# Refining a minibinder against a DUF1330 domain-containing protein

The binder covers a surface of the target where a helical stretch lies beside beta strands and their adjoining loops, and where charged side chains mingle with nonpolar ones. The target is a DUF1330 domain-containing protein from Gammaproteobacteria, and the binder is a 93-residue miniprotein.

Target sequence: MAVIMVSTLKVKDWDLLAEYRKGAGPIVRGHGGELLGRSNAPECLHGTPADSVVLFRFPSREAVDVWLNDPEYAKLKPLRDRAADITLLVIDAPAP

Starting binder: SLDQALRRVFVIAAEMAEDEEAAARAIRRVLRRARREGRAEEILRLFEEVARDYAERFPYFGFGGEEEELSAEEFLRRFDERYGDVVDEVLRQ

Structure prediction before any mutation:
Amino acid sequence: MAVIMVSTLKVKDWDLLAEYRKGAGPIVRGHGGELLGRSNAPECLHGTPADSVVLFRFPSREAVDVWLNDPEYAKLKPLRDRAADITLLVIDAPAP
Amino acid sequence: SLDQALRRVFVIAAEMAEDEEAAARAIRRVLRRARREGRAEEILRLFEEVARDYAERFPYFGFGGEEEELSAEEFLRRFDERYGDVVDEVLRQ
Repeated sequence: MAVIMVSTLKVKDWDLLAEYRKGAGPIVRGHGGELLGRSNAPECLHGTPADSVVLFRFPSREAVDVWLNDPEYAKLKPLRDRAADITLLVIDAPAP
Repeated sequence: SLDQALRRVFVIAAEMAEDEEAAARAIRRVLRRARREGRAEEILRLFEEVARDYAERFPYFGFGGEEEELSAEEFLRRFDERYGDVVDEVLRQ
């Protein structure tokens, strides 16, 4: 039932991204998001590079939707979009 | 842009404060790209100005995994203590 949310970013403004993340981090954690890893300089071994990659574990696929529809998070979406071009992906987390 | 490379470096330093070796590797990768693009001297000239602007926006993040209120001068001093050798290695001839 747990899922992993993968975020890849092409960053337009690093200050705005840091501002966004300061606001968004507590909200993601409030929905049960657990940071598994982040890099602001991922090593691209092949293909199209990303500027930043973030991985969160969520307790369920539904928790991701609840987070995405949170009115407090919605206030941050204009800042998010000014900061970066973001792709959000969800995959099933393997059982432990 | 060039000032964005510096801002990226400062974001890395702040967000990876608990793992200095990983932060240093990431910073080195960013700075090596800026050097390949011929921007090393511009980065060095802009360093204090961009660091001051960054610190004014984010006075509550810290080095070492703690939130601390830092002046621009204190931010620069802690950055130089931890990553000054990396900056020298990559950007100075």

Every structure and binding outcome described here is predicted by computation rather than measured. Each candidate makes one replacement in the running best, which at first is the starting binder.

## 1. Gln4 to Lys

Gln4, in the binder's first helix, rests against target Asp13 and Trp14 and hydrogen-bonds to the Trp14 backbone. With Lys in its place, the candidate underperforms the starting binder in silico. No reliable binding pose emerges, so one can only infer that lysine's charged amine is a poor substitute for the neutral amide.

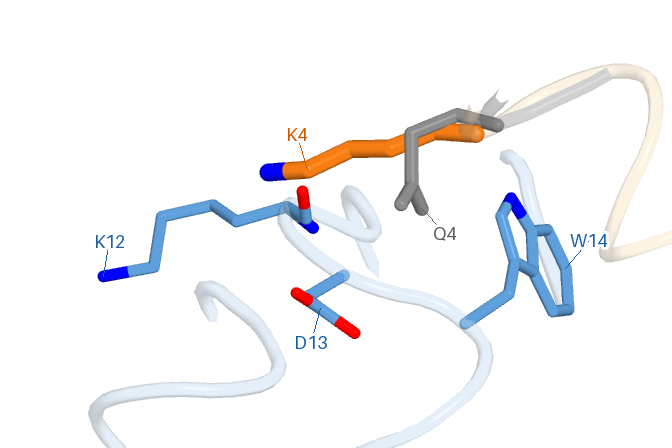
Gln4 to Lys, laid onto the earlier pose, with the old side chain in gray, the new in orange and target Lys12, Asp13 and Trp14 in blue. The close-ups each come from a single predicted structure, whose polar contacts are dashed; the discussion ignores those that don't recur across predictions.

## 2. Arg7 to Met

One helical turn along, binder Arg7 lies against target Asp15 and forms a salt bridge with it. The calculation disfavors Met here and cannot place the binder with confidence. Methionine is long and flexible but uncharged, which suggests that the charge pairing matters.

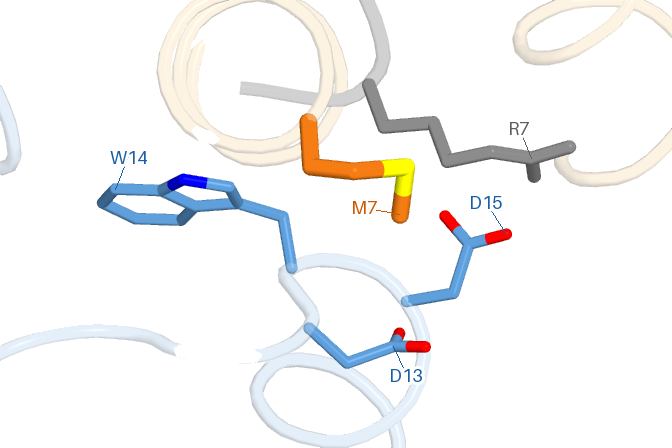
Arg7 to Met, laid onto the earlier pose beside target Asp13, Trp14 and Asp15.

## 3. Gly64 to Met

Gly64 sits in a binder loop and makes no consistent contact with the target. The Met candidate outperforms the starting binder in silico by a wide margin and becomes the running best.

Met64 nestles against target Arg21, Ala24, Gly25 and Phe56, while its backbone hydrogen-bonds to target Arg29. Small residues such as alanine and glycine leave room on a helix face, and the flexible methionine probably fills that room, burying nonpolar surface between helix and sheet.

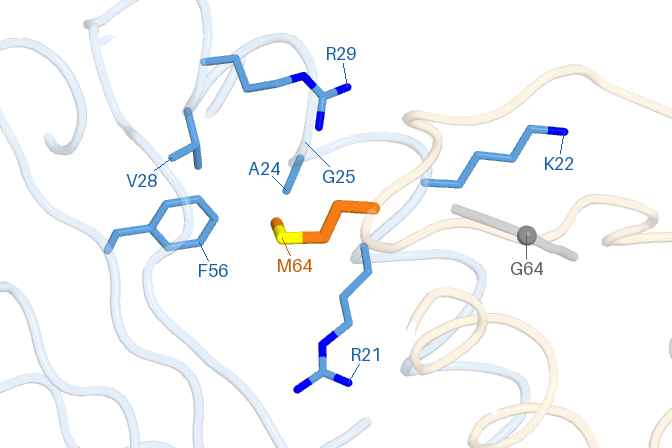
Gly64 to Met, with the old binder laid onto the new pose, near target Arg21, Ala24, Gly25, Arg29 and Phe56.

## 4. Tyr60 to Gln

Tyr60, in the binder's first strand, leans on target Lys22. Its replacement by Gln is strongly disfavored by the calculation, and no dependable pose results. An aromatic ring offers a broad face to lysine's hydrocarbon stem and also suits a beta strand, so the loss could lie in the interface, the binder's fold or both.

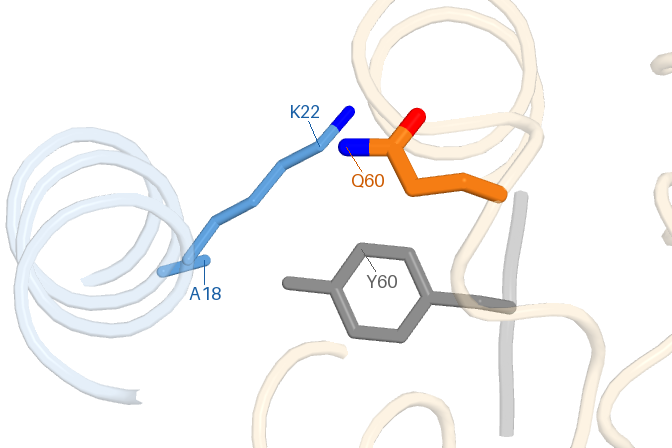
Tyr60 to Gln, laid onto the earlier pose beside target Ala18 and Lys22.

## 5. Val30 to Glu

Val30, in the binder's second helix, has no regular partner on the target. With Glu here, the candidate outperforms the running best in silico, and the replacement is carried forward.

Glu30 does not engage the target either. Elsewhere, target Asn40 gains a hydrogen bond from the binder's Val11 backbone and packing from binder Met16, while binder Tyr60 parts from target Lys22. The binder may settle differently, but the contacts give no direct explanation.

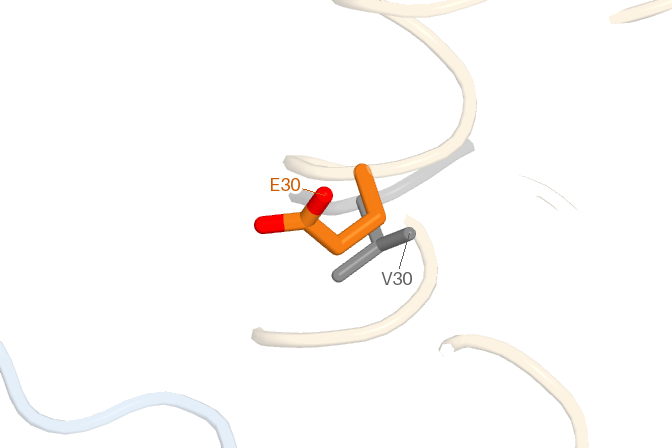
Val30 to Glu, with no target residue close enough to be drawn.

## 6. Met16 to Gln

Met16, in the loop after the binder's first helix, lies across target Ser39 and Asn40. Gln performs about equally in silico, so Met stays. Gln16 hydrogen-bonds to the target's Asn40 backbone, which may offset the loss of both the packing and the bond between binder Val11 and that asparagine.

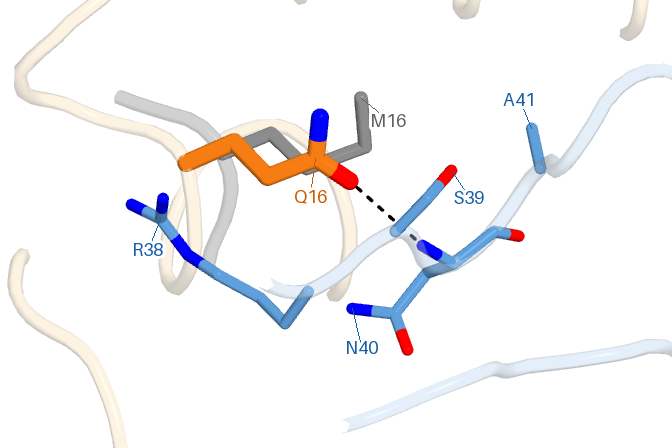
Met16 to Gln beside target Arg38, Ser39, Asn40 and Ala41.

## 7. Glu18 to Gln

The binder's loop residue Glu18 forms a salt bridge with target Arg38. The calculation shows no clear preference when it becomes Gln, and the running best stands. The amide still hydrogen-bonds to the arginine, so a neutral polar partner appears sufficient.

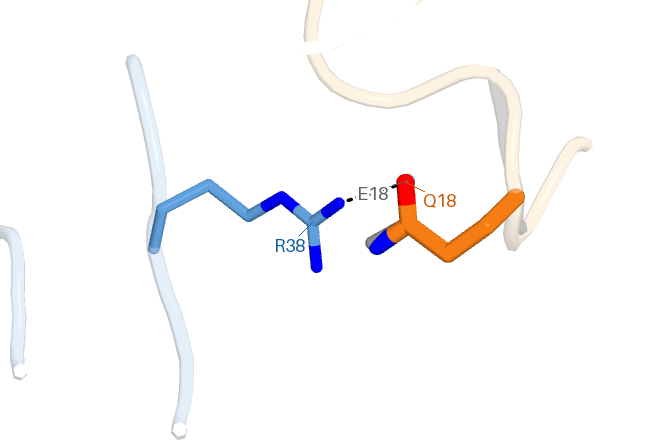
Glu18 to Gln beside target Arg38.

## 8. Gly65 to Glu

Gly65, in a binder loop, only grazes target Arg21, Lys22 and Arg29. The Glu candidate comes out level with the running best in silico and is not kept. Glu65 forms a salt bridge with target Arg29, but binder Glu66 loses its own bridge and packing there, while binder Tyr60 regains target Lys22. One carboxylate seems simply to take over from another.

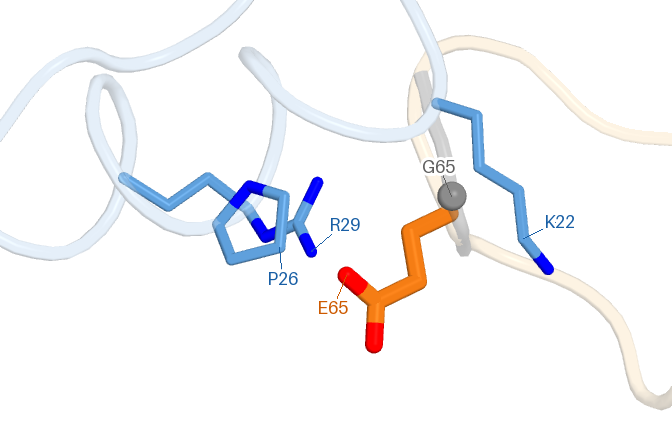
Gly65 to Glu near target Lys22, Pro26 and Arg29.

## 9. Ile12 to Tyr

In the binder's first helix, Ile12 sits against target Asn40. Tyr at this position underperforms badly in silico and yields no trustworthy pose. A plausible reading is that the long, rigid ring cannot fit where the helix meets the target loop.

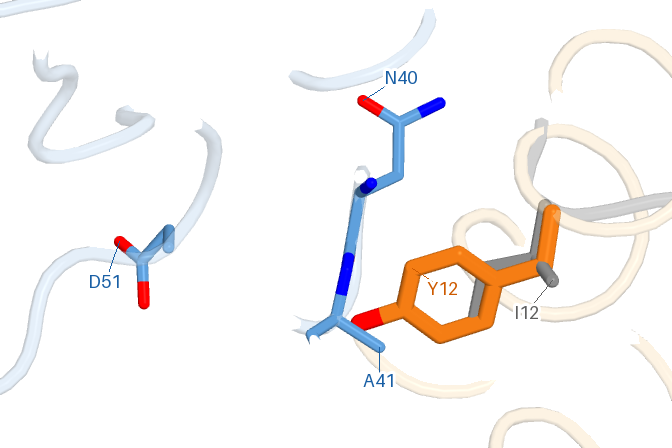
Ile12 to Tyr, laid onto the earlier pose near target Asn40, Ala41 and Asp51.

## 10. Met16 to Leu

Binder Met16, still in contact with target Ser39 and Asn40, now becomes Leu. This candidate is disfavored by the calculation. Leu16 merely brushes target Arg38, and the backbone of binder Val11 loses its bond to target Asn40. The branched leucine apparently offers neither methionine's reach nor glutamine's compensating hydrogen bond.

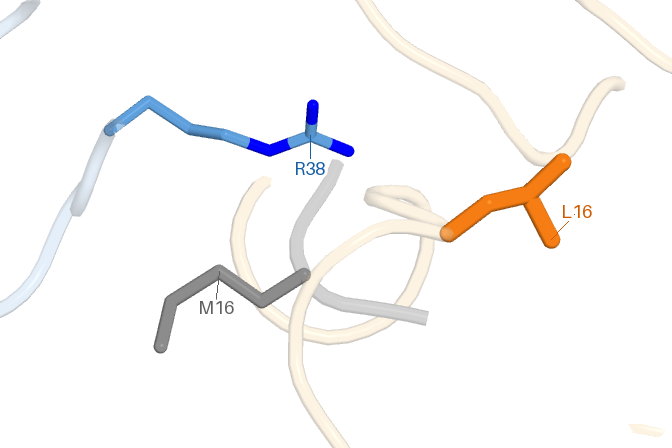
Met16 to Leu, with the old binder laid onto the new pose, near target Arg38.

## 11. Arg33 to Ala

Arg33, in the binder's second helix, has no lasting contact with the target. Trimming it to Ala makes little difference in silico, and Arg is retained. Ala33 makes no regular contact either, consistent with a position that contributes little to predicted binding.

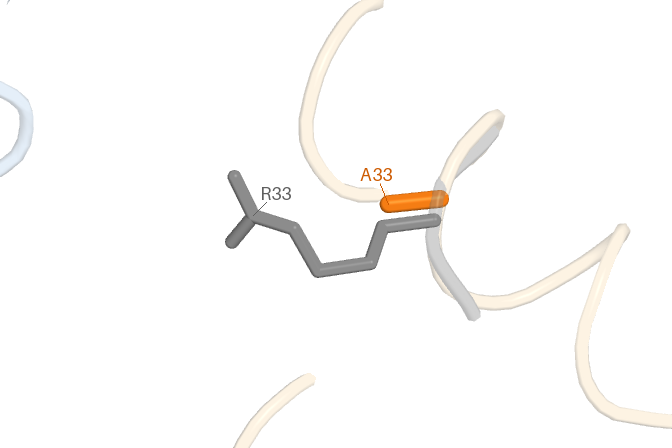
Arg33 to Ala, with no target residue near enough to be shown.

## 12. Val11 to Met

Val11, in the binder's first helix, touches target Trp14 and bonds through its backbone to target Asn40. Met is neither favored nor disfavored by the calculation, so Val remains. Met11 keeps those contacts and also reaches target Leu17 and Ala18, while binder Glu66 loses its salt bridge to target Arg29. The changes may cancel, or the added packing may be worth little.

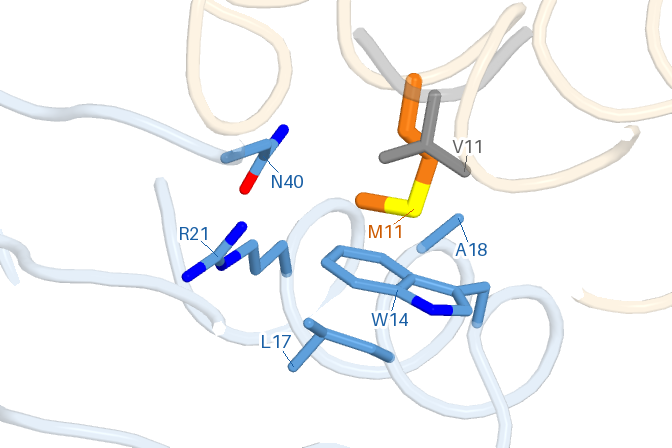
Val11 to Met among target Trp14, Leu17, Ala18, Arg21 and Asn40.

## 13. Glu69 to Gly

Glu69, in the binder's second strand, makes a salt bridge with target Lys22. The Gly candidate underperforms the running best in silico. Gly69 has no hold on the target, and the missing charge pair is a likely cause, although glycine's flexibility may also loosen the strand.

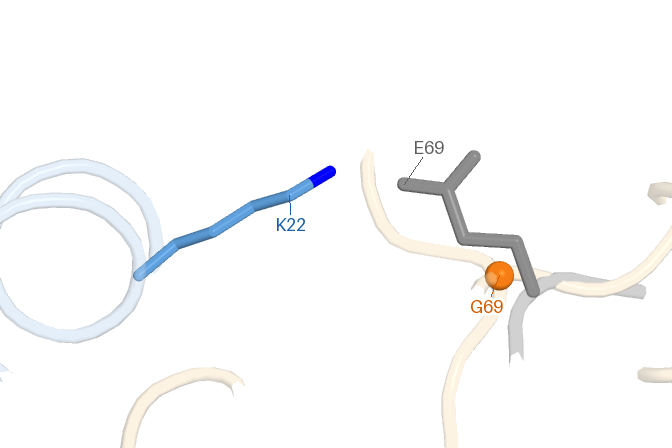
Glu69 to Gly beside target Lys22.

## 14. Phe63 to Trp

From the binder's first strand, Phe63 fits against target Arg21, Leu35, Arg38 and Val54. The calculation disfavors enlarging it to Trp. Trp63 keeps those neighbors and adds target Phe56, but binder Val11 loses its bond to target Asn40 and binder Glu66 lets go of target Arg29. The larger ring probably gains its local contact by shifting other parts of the binder.

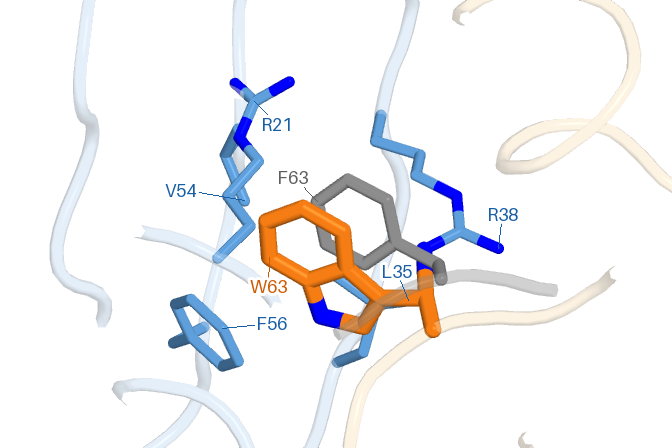
Phe63 to Trp among target Arg21, Leu35, Arg38, Val54 and Phe56.

## 15. Glu66 to Asp

Glu66, in the binder's second strand, lies along target Arg29 and forms a salt bridge with it. Asp, shorter by one methylene, is favored by the calculation and joins the running best.

Asp66 scarcely reaches that arginine. However, the backbone of binder Phe63 now hydrogen-bonds to it, and binder Tyr60 again meets target Lys22. The shorter side chain may free the arginine to engage the binder's backbone, an arrangement that could be worth more than the salt bridge.

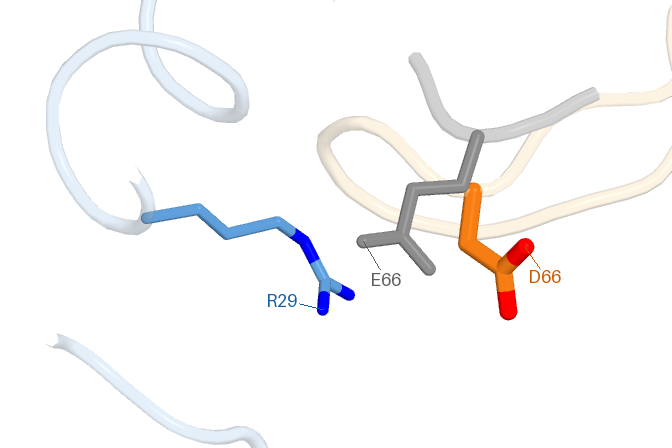
Glu66 to Asp beside target Arg29.

## 16. Met16 to Gln

Binder Met16, resting on target Ser39 and Asn40, again becomes Gln, now with Asp66 present. The candidate underperforms in silico. As before, Gln16 bonds to the target's Asn40 backbone and binder Val11 loses its hydrogen bond. This time the new bond from binder Phe63 to target Arg29 also disappears, which may explain why a previously neutral replacement carries a cost.

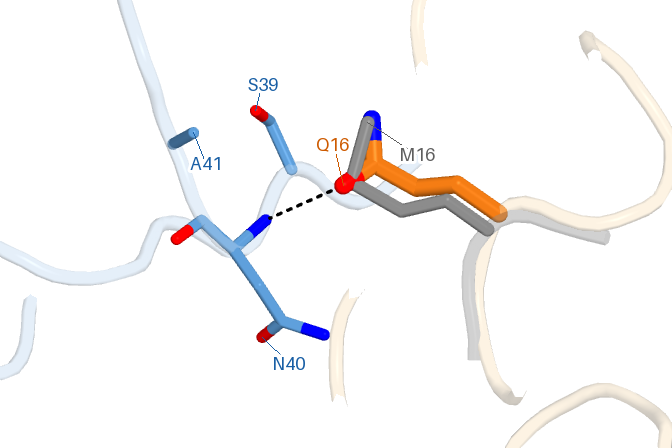
Met16 to Gln beside target Ser39, Asn40 and Ala41.

## 17. Met64 to Asp

Binder Met64 is seated among target Arg21, Ala24, Gly25 and Phe56, with its backbone bonded to target Arg29. The calculation heavily disfavors Asp here.

Asp64 keeps only the backbone bond, and neighboring Phe63 loses contact with target Arg21 and Val54. Binder Glu15 exchanges its backbone bond to target Arg38 for packing and a salt bridge. Since both Gly and Asp fall far short of Met, nonpolar bulk is probably what this site rewards.

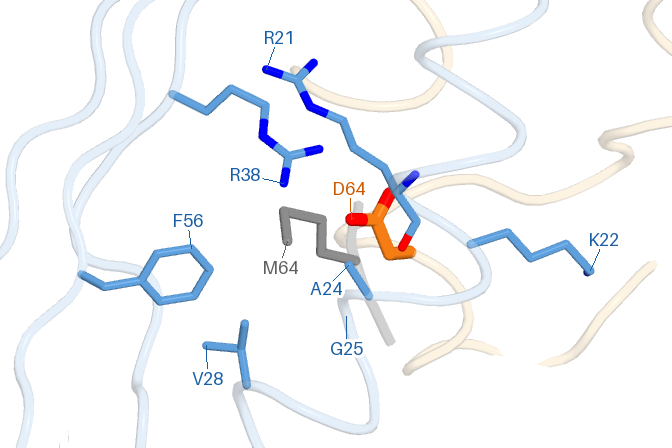
Met64 to Asp near target Arg21, Ala24, Gly25, Arg38 and Phe56.

## 18. Gln4 to Val

Binder Gln4 still contacts target Asp13 and Trp14 and bonds to the latter's backbone. With Val, the candidate underperforms the running best in silico by a large margin.

Val4 hardly reaches the tryptophan, and binder Val11, Phe58 and Tyr60 lose their links to target Asn40, Glu19 and Lys22, respectively. Together with the Lys result, this suggests that glutamine's length and amide help position the whole binder.

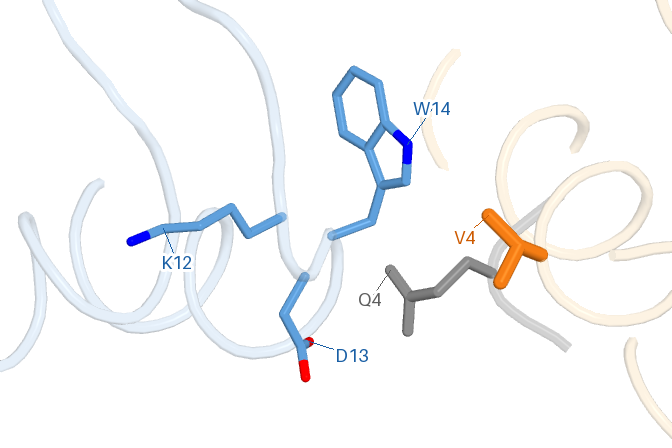
Gln4 to Val beside target Lys12, Asp13 and Trp14.

## 19. Glu18 to Val

Binder Glu18, paired with target Arg38, becomes Val. The candidate roughly matches the running best in silico and is not adopted. Val18 makes only glancing contact with the arginine, so even the hydrogen bond that Gln preserves here seems dispensable.

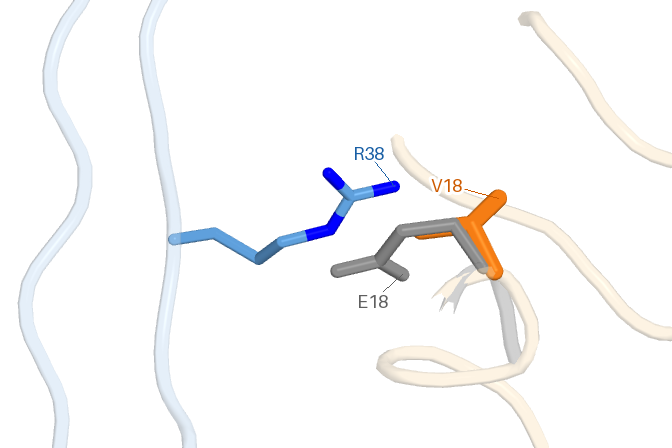
Glu18 to Val beside target Arg38.

## The final design

Candidate 15 is the overall best, combining Gly64 to Met, Val30 to Glu and Glu66 to Asp. It far outperforms the starting binder in silico, and its interface is predicted with confidence.

Final binder: SLDQALRRVFVIAAEMAEDEEAAARAIRRELRRARREGRAEEILRLFEEVARDYAERFPYFGFMGDEEELSAEEFLRRFDERYGDVVDEVLRQ

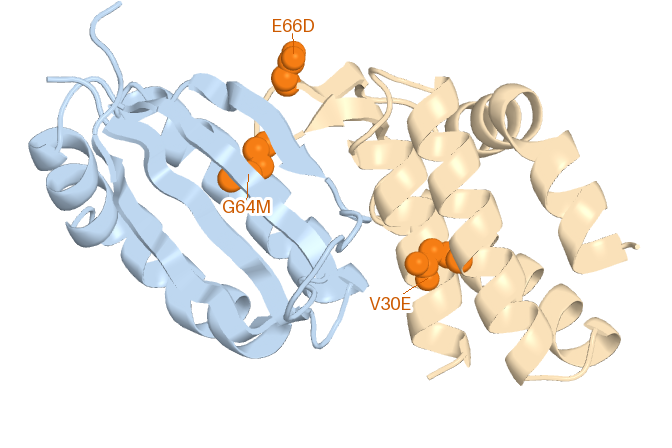
The final complex, with the target in pale blue, the binder in pale orange and the side chains that differ from the start as orange spheres.

## What this target wants from a binder

The predictions favor well-fitted nonpolar side chains between the target's helix and sheet. Binder Met64 covers target Ala24, Gly25 and Phe56, and binder Phe63 covers target Leu35 and Val54. The backbones of both bond to target Arg29, with Asp preferred over Glu at binder position 66.

Along the binder's first helix and the next loop, they favor the Gln4 amide against target Trp14, the positive Arg7 against target Asp15, and the aliphatic Ile12 and flexible Met16 against target Asn40. Near target Lys22, they favor the binder's aromatic Tyr60 and acidic Glu69. Glu is also preferred at binder position 30, for unclear reasons, while positions 11, 18 and 33 tolerate the replacements tried.

In the binder, the predictions argue against Gly or Asp at position 64, larger aromatic side chains at 12 and 63, and giving up the amide at 4, the ring at 60 or the charges at 7 and 69. An added contact is best judged alongside what the rest of the modelled interface loses.